# Nanobody substitutions against a Solirubrobacter FCD domain-containing protein

Target, an FCD domain-containing protein from Solirubrobacter: MSAFELHNQLLELHAERHLAEETGVARIGSYMADLERDIARSHAAFVGAAVTEIATFHAQLSGPNFG

Starting nanobody, numbered sequentially rather than by an antibody scheme: QWQLVESGGGLVQAGGSLRLSCTASGFTISTYMLGWYRQTAGNEREWVAFIDPGLNTYYADSVKGRFTISRDNAKNTVYLQMNSLKPEDTAVYYCAAIRLRKNPIIHWGQGTPVTVSS

A model of the two together, with the target as the first chain:
């Protein structure tokens, strides 16, 4: 997934956490543990994708001028 | 257009029973967590019970053993069976359909009043 797609996934997971807290679903410990795990996994994936895309962009700006 | 419509509320004497129903239209409940909440005047809405798509049930301590939540996905309906009612159960009862994963959303019903007289 792209960093943009992972960012959107994180936004949805945070909206889910907010809704779980507002509705009281957050009282279900097993559900919250799974949600927090998904947030952590998506955050790590987002950071990795963002770092890779920044590096790729830098390479494109610094591309060879030989010719 | 989505809609949740509660029914079954009314006046009942302490110790009595009521069965609340909540029927969805415009969407199907099968993948939703379904809940019942209640609210008294001047107070925040209080969670009462949840049932998830896998039929696991969860109850507030104040209603455990007296209330039973169930769902009938074929009828697009969630139920709350309320037994051994007490005056402190007097409230407006709301159903909710909650989708948490992949586009979180909540649909609320309009509420049905329940009055338990002593």
């Amino acid at each position: 997934m792209s960093a943009f797609e992972l960012h959107n996934q994180l936004l949805e997971l945070h909206a889910e956490r907010h809704l779980a807290e507002e509705t009281g679903v957050a009282r279900i410990g097993s559900y919250m543990a799974d949600l927090e795990r998904d947030i952590a996994r998506s955050h790590a994936a987002f950071v990795g994708a963002a770092v890779t895309e920044i590096a790729t962009f830098h390479a494109q700006l610094s591309g060879p001028n030989f010719g | 257009q989505w809609q949740l419509v509660e029914s079954g509320g009314g006046l009942v004497q302490a110790g009595g029973s009521l069965r609340l129903s909540c029927t969805a239209s415009g969407f199907t409940i099968s993948t939703y967590m379904l809940g019942w909440y209640r609210q008294t005047a001047g107070n925040e809405r209080e969670w009462v019970a949840f049932i998830d798509p896998g039929l696991n049930t969860y109850y507030a301590d104040s209603v455990k053993g007296r209330f039973t939540i169930s769902r009938d996905n074929a009828k697009n309906t969630v139920y709350l069976q309320m037994n051994s009612l007490k005056p402190e159960d007097t409230a407006v009862y709301y159903c909710a359909a909650i989708r948490l994963r992949k586009n979180p959303i909540i649909h609320w019903g309009q509420g049905t009043p329940v009055t338990v007289s002593s």

All structures and outcomes here come from computational prediction, and real binding may differ.

## Trial 1: Tyr58Pro

Changing the binder's CDR2 tyrosine 58 to proline was predicted to be harmless, and the starting design remained the template, the best design so far. Proline rested against target Ile28 as tyrosine had, with some rearrangement of CDR3 contacts. An aromatic ring was apparently not essential for covering this hydrophobic residue.

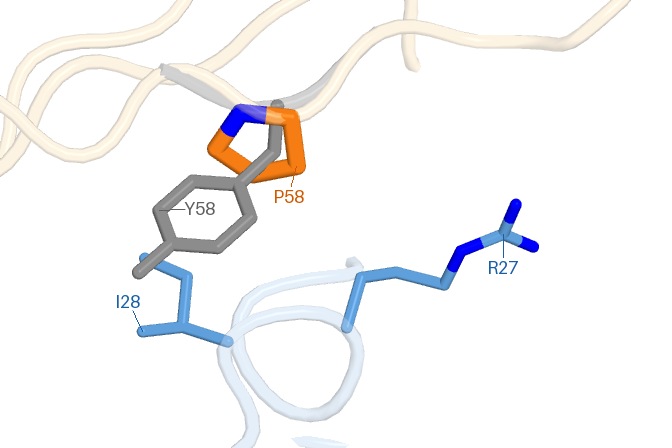
Tyrosine 58 (gray) to proline (orange) beside target Arg27 and Ile28 (blue), with the old binder overlaid on the new pose. Here and below, any dashes link polar atoms that lie close in one sampled model; the discussion ignores those that don't recur across predictions.

## Trial 2: Leu100Trp, Arg101Lys, Ile105Met

Three CDR3 substitutions, leucine 100 to tryptophan, arginine 101 to lysine and isoleucine 105 to methionine, were together computed to be highly unfavorable. Leu100 had nestled among target Glu16, Leu19, Ala20, Val25 and Tyr31, while Arg101 formed salt bridges with target Glu16 and Asp38. The variant could not be placed reliably. Tryptophan's bulk or lysine's shorter reach may have been responsible.

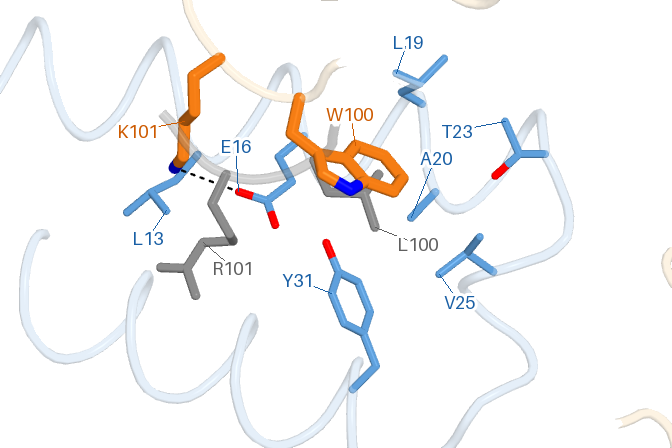
Leucine 100 to tryptophan and arginine 101 to lysine, near target Glu16, Leu19, Val25 and Tyr31.

## Trial 3: Arg101Ile

Arginine 101 to isoleucine came out far behind in the prediction. Isoleucine has no charge to offer target Glu16 and Asp38, and no dependable pose emerged. Bridging these two helical carboxylates therefore appeared central to anchoring CDR3.

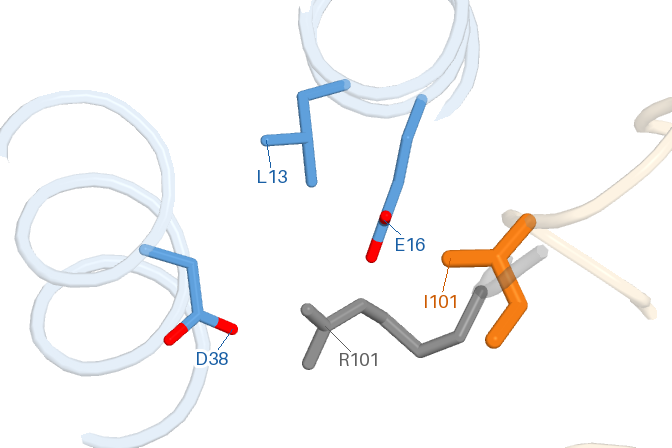
Arginine 101 to isoleucine, with target Leu13, Glu16 and Asp38.

## Trial 4: Pro104Glu

The predicted effect of proline 104 to glutamate was neutral, leaving the template unchanged. Proline had lain against target Ala15 and Glu16, whereas glutamate met Glu16 and Leu19. This brought two negative charges close together, a cost that packing by the side chain's methylene groups may have offset.

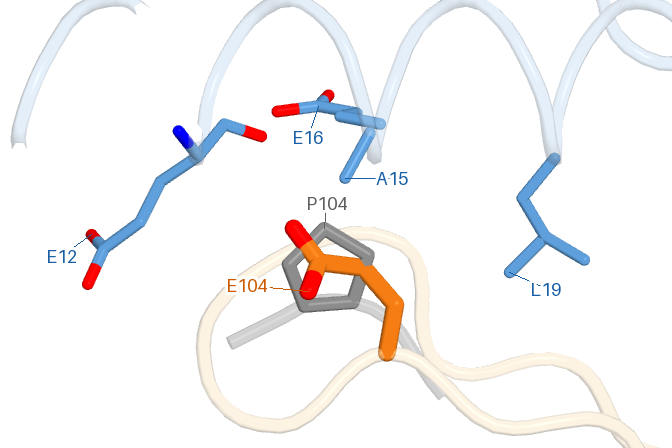
Proline 104 to glutamate, with target Glu12, Ala15, Glu16 and Leu19.

## Trial 5: Ile98Thr

Isoleucine 98 to threonine underperformed in silico. Isoleucine had leaned on target Thr23, and the variant's placement was uncertain. Threonine keeps the branched shape but is smaller and more polar, which suggests that nonpolar bulk mattered here.

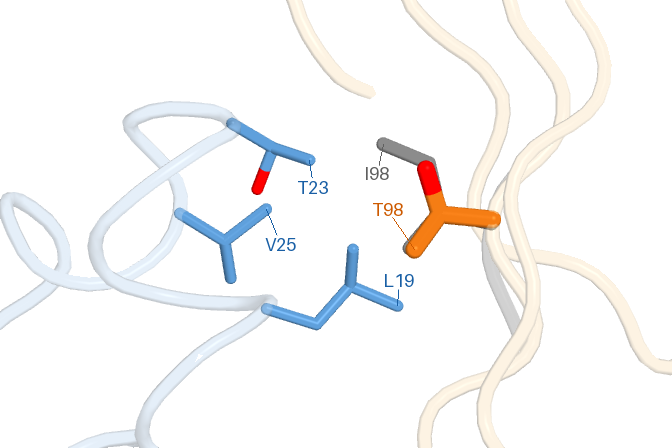
Isoleucine 98 to threonine, with target Leu19, Thr23 and Val25.

## Trial 6: Leu100Ile, Lys102Arg, Pro104Leu

Combining leucine 100 to isoleucine, lysine 102 to arginine and proline 104 to leucine came out level in the prediction and was not carried forward. Ile100 retained only target Tyr31, and Arg102 had no stable partner. Leu104, however, covered target Glu16, Leu19, Ala20 and Val25 and made a backbone hydrogen bond to Glu16. One loop position seemingly took over the surface another had vacated.

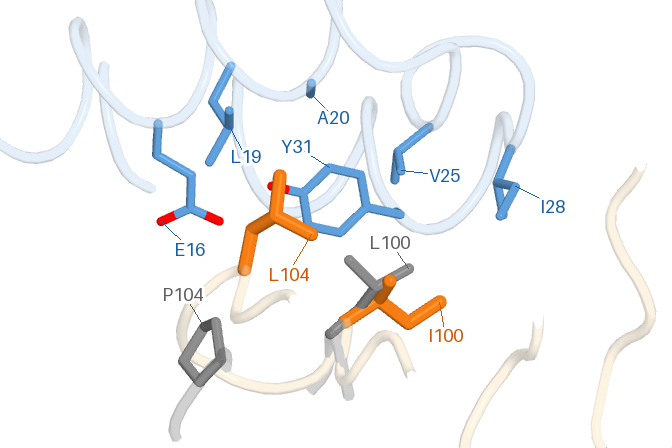
Proline 104 to leucine and leucine 100 to isoleucine near target Glu16, Leu19, Val25 and Tyr31, with the old binder overlaid on the new pose.

## Trial 7: Tyr58Asp

Tyrosine 58 to aspartate was predicted to be harmful. The ring that had covered target Ile28 was gone, and the binder found no well-defined position. A short, charged side chain probably made a poor neighbor for that hydrocarbon surface.

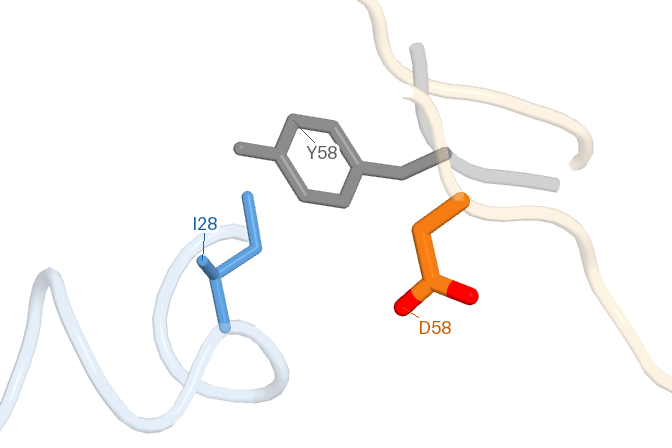
Tyrosine 58 to aspartate, with target Ile28.

## Trial 8: Leu100Glu, Pro104Ala, Ile106Leu

A variant carrying leucine 100 to glutamate, proline 104 to alanine and isoleucine 106 to leucine came out behind in the prediction. The original residues had all met the target helix spanning Ala15 to Ala20, with Ile106 on target Leu19. The new pose was unreliable. An added negative charge near target Glu16 was a plausible cause, although this trial could not separate the substitutions.

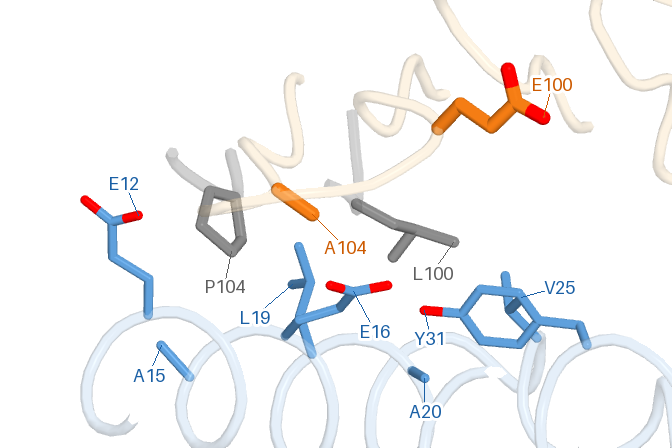
Leucine 100 to glutamate and proline 104 to alanine near target Ala15, Glu16, Leu19 and Tyr31, with the variant overlaid on the template's pose.

## Trial 9: Lys102Gly

Lysine 102 to glycine outperformed the template in silico and was carried forward. Lysine had only grazed target Glu12, and glycine made no lasting contact, but the neighboring Arg101 gained packing against target Leu13. Glycine's backbone freedom may have let the loop seat that arginine more closely.

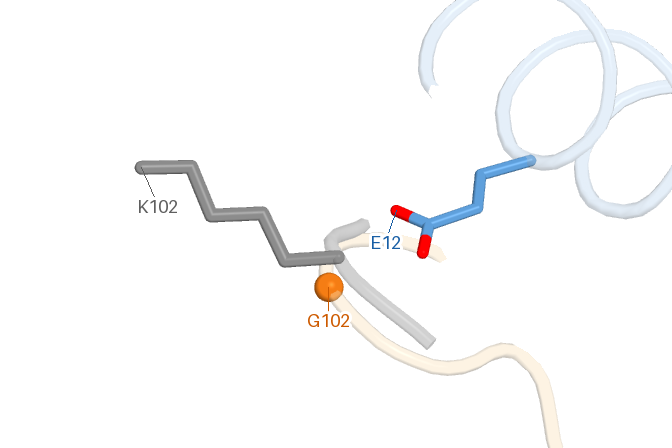
Lysine 102 to glycine, with target Glu12.

## Trial 10: Leu100Pro, Arg101Ser, Ile106Arg

For leucine 100 to proline, arginine 101 to serine and isoleucine 106 to arginine together, the predicted effect was strongly negative. The set removed the side chain bridging target Glu16 and Asp38, constrained the backbone at position 100 and put a charge where isoleucine had met target Leu19. No credible pose resulted, and any of these changes could have contributed.

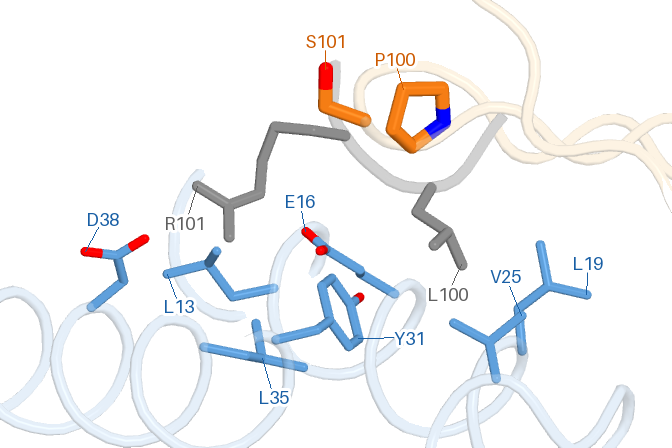
Leucine 100 to proline and arginine 101 to serine near target Leu13, Glu16, Tyr31 and Asp38, with the variant overlaid on the template's pose.

## Trial 11: Ile105Met

On its own, isoleucine 105 to methionine was computed to be favorable, and the variant became the template. Both side chains merely brushed target Leu19, so the contacts did not explain the gain. The result did suggest that the loss in trial 2 arose from the other substitutions.

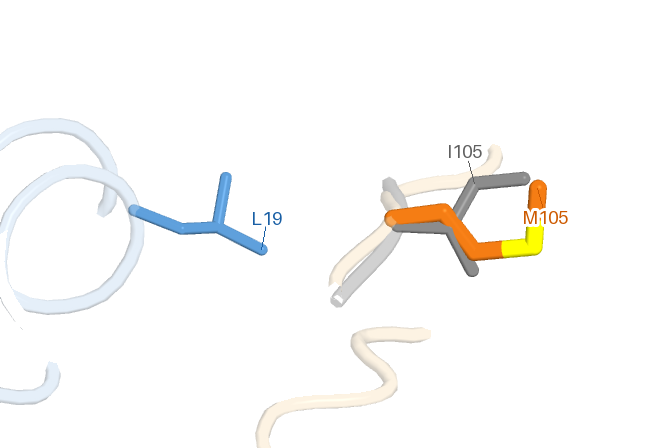
Isoleucine 105 to methionine, with target Leu19.

## Trial 12: Phe50Met, Arg101Ala, Pro104Ser

With phenylalanine 50 to methionine, arginine 101 to alanine and proline 104 to serine, the binder underperformed severely in silico. Phe50 in CDR2 had covered Gly24 and Val25 in a target loop, and Pro104 had rested on target Ala15, Glu16 and Leu19. The variant's position was unresolved. Given trial 3, losing the arginine might have sufficed, leaving the effects of the other two substitutions unknown.

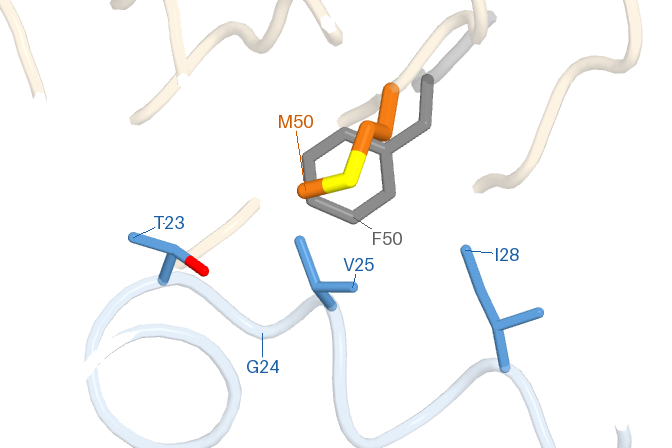
Phenylalanine 50 to methionine, with target Thr23, Gly24, Val25 and Ile28.

## Trial 13: Leu100Glu

Made alone, leucine 100 to glutamate was predicted to be very harmful. In this template the leucine sat against target Glu16, Ala20 and Tyr31, and its replacement left no trustworthy pose. A carboxylate there would probably pay twice, shedding water to enter a largely nonpolar site and then facing the like charge of Glu16.

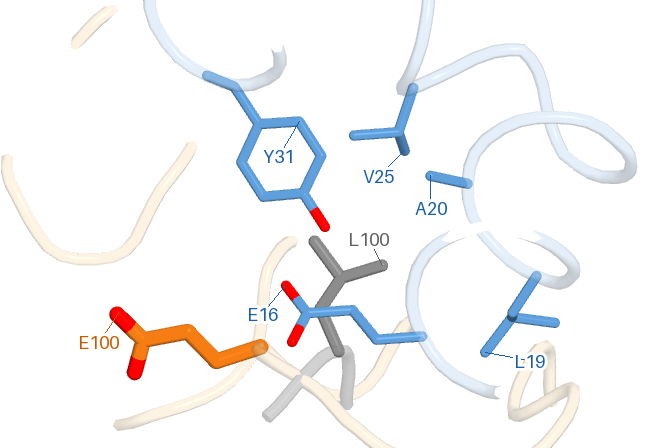
Leucine 100 to glutamate near target Glu16, Ala20 and Tyr31, with the variant overlaid on the template's pose.

## Trial 14: Gly102Arg

Glycine 102 to arginine had a negative predicted effect. Despite its complementary charge, arginine made only glancing contact with target Glu12, as glycine did in this template. Meanwhile, Arg101 lost its packing against target Leu13. This mirrored trial 9 and supported the inference that glycine helped by positioning its neighbor.

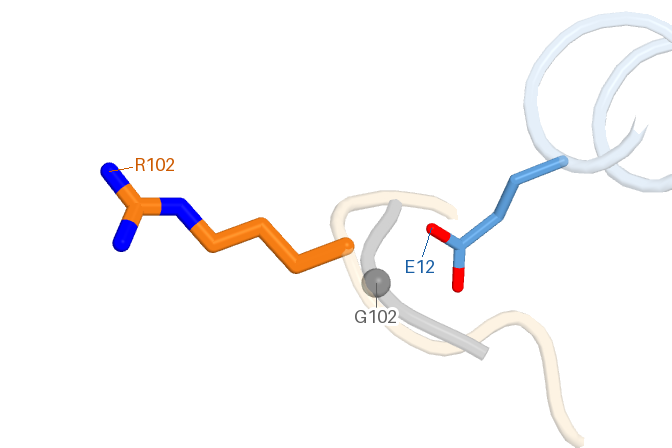
Glycine 102 to arginine, with target Glu12.

## Trial 15: Arg99Ile

Arginine 99 to isoleucine was computed to be strongly unfavorable. The arginine had scarcely reached target Leu19, yet the variant could not be docked with confidence. Direct contacts did not account for so large a loss, and a role in shaping CDR3 remained one possibility.

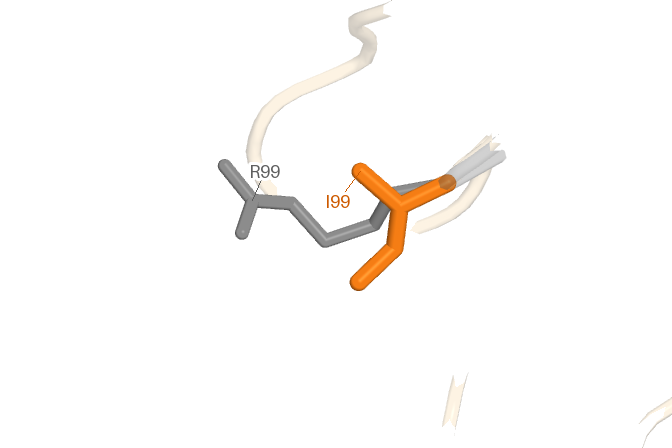
Arginine 99 to isoleucine, with no target residue near enough to be drawn.

## Trial 16: Tyr32Leu, Asn103Ser, Met105Thr

Together, tyrosine 32 to leucine, asparagine 103 to serine and methionine 105 to threonine were predicted to be helpful, and all three entered the template. Where Asn103 had hardly touched target Glu12, Ser103 formed a backbone hydrogen bond to it. Position 32 in CDR1 still lacked a consistent target contact, and position 105 still only skimmed target Leu19. The new bond offered a possible explanation, but no single substitution could be credited.

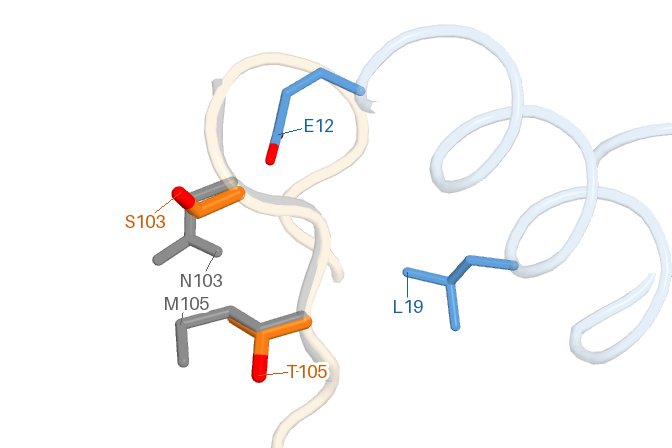
Asparagine 103 to serine and methionine 105 to threonine, with target Glu12 and Leu19.

## Trial 17: Tyr58Ala

Tyrosine 58 to alanine fell far behind in the prediction. Alanine still met target Ile28 and also reached Arg27, but contacts shifted elsewhere. Binder Tyr37 lost its packing on target Thr23, and Ile98 left target Leu19 and Thr23, while binder Met33 and Phe50 gained contacts. Alanine may have been too small to cover Ile28 without drawing the nanobody into a poorer position.

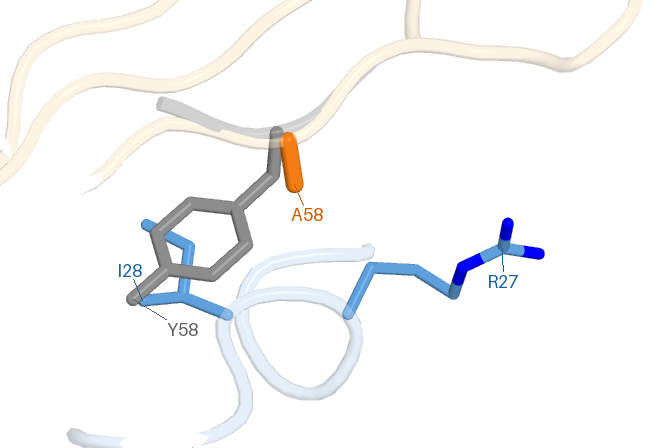
Tyrosine 58 to alanine beside target Arg27 and Ile28, with the old binder overlaid on the new pose.

## The final template

The best design of the series was the variant from trial 16: QWQLVESGGGLVQAGGSLRLSCTASGFTISTLMLGWYRQTAGNEREWVAFIDPGLNTYYADSVKGRFTISRDNAKNTVYLQMNSLKPEDTAVYYCAAIRLRGSPTIHWGQGTPVTVSS

It differed from the start by tyrosine 32 to leucine, lysine 102 to glycine, asparagine 103 to serine and isoleucine 105 to threonine. It came out far ahead of the starting design in the prediction, and its interface was modelled with moderate confidence.

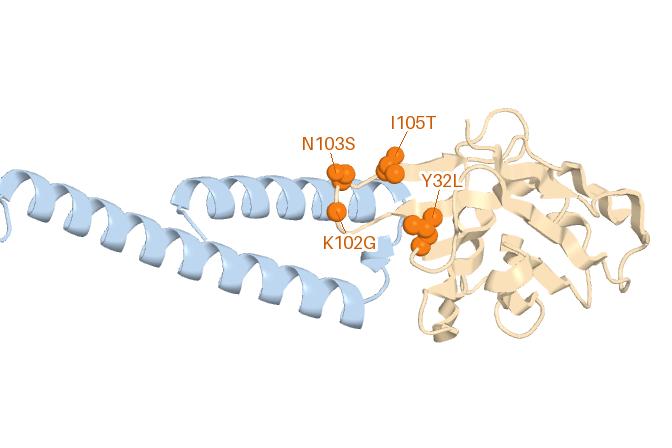
The final complex, with the target in pale blue, the binder in pale orange and side chains that differ from the start as orange spheres.

## What the target wants from a binder

The predictions favored a charged anchor beside a band of hydrophobic contacts. The anchor was binder Arg101, which paired with target Glu16 and Asp38 and lay against Leu13. Every variant lacking it fell far behind. Nearby, nonpolar Ile98, Leu100, Pro104 and Ile106 covered the helical surface around target Leu19, with Leu100 extending to Val25 and Tyr31. Position 104 was comparatively tolerant, accepting glutamate alone or leucine in combination.

Binder Met33, Tyr37, Trp47, Phe50 and Tyr58 covered the target from Thr23 to Ile28, and Tyr37 hydrogen-bonded to the backbone of Thr23. Only position 58 among these was varied alone, and it fared best with the ring of tyrosine or proline. At the margins of the interface, the predictions favored keeping Arg99, placing glycine at 102, and taking Leu32, Ser103 and Thr105 as a set.

The predictions argued against replacing Arg101 and against glutamate at 100, threonine at 98, isoleucine at 99, aspartate or alanine at 58, and a long basic side chain at 102.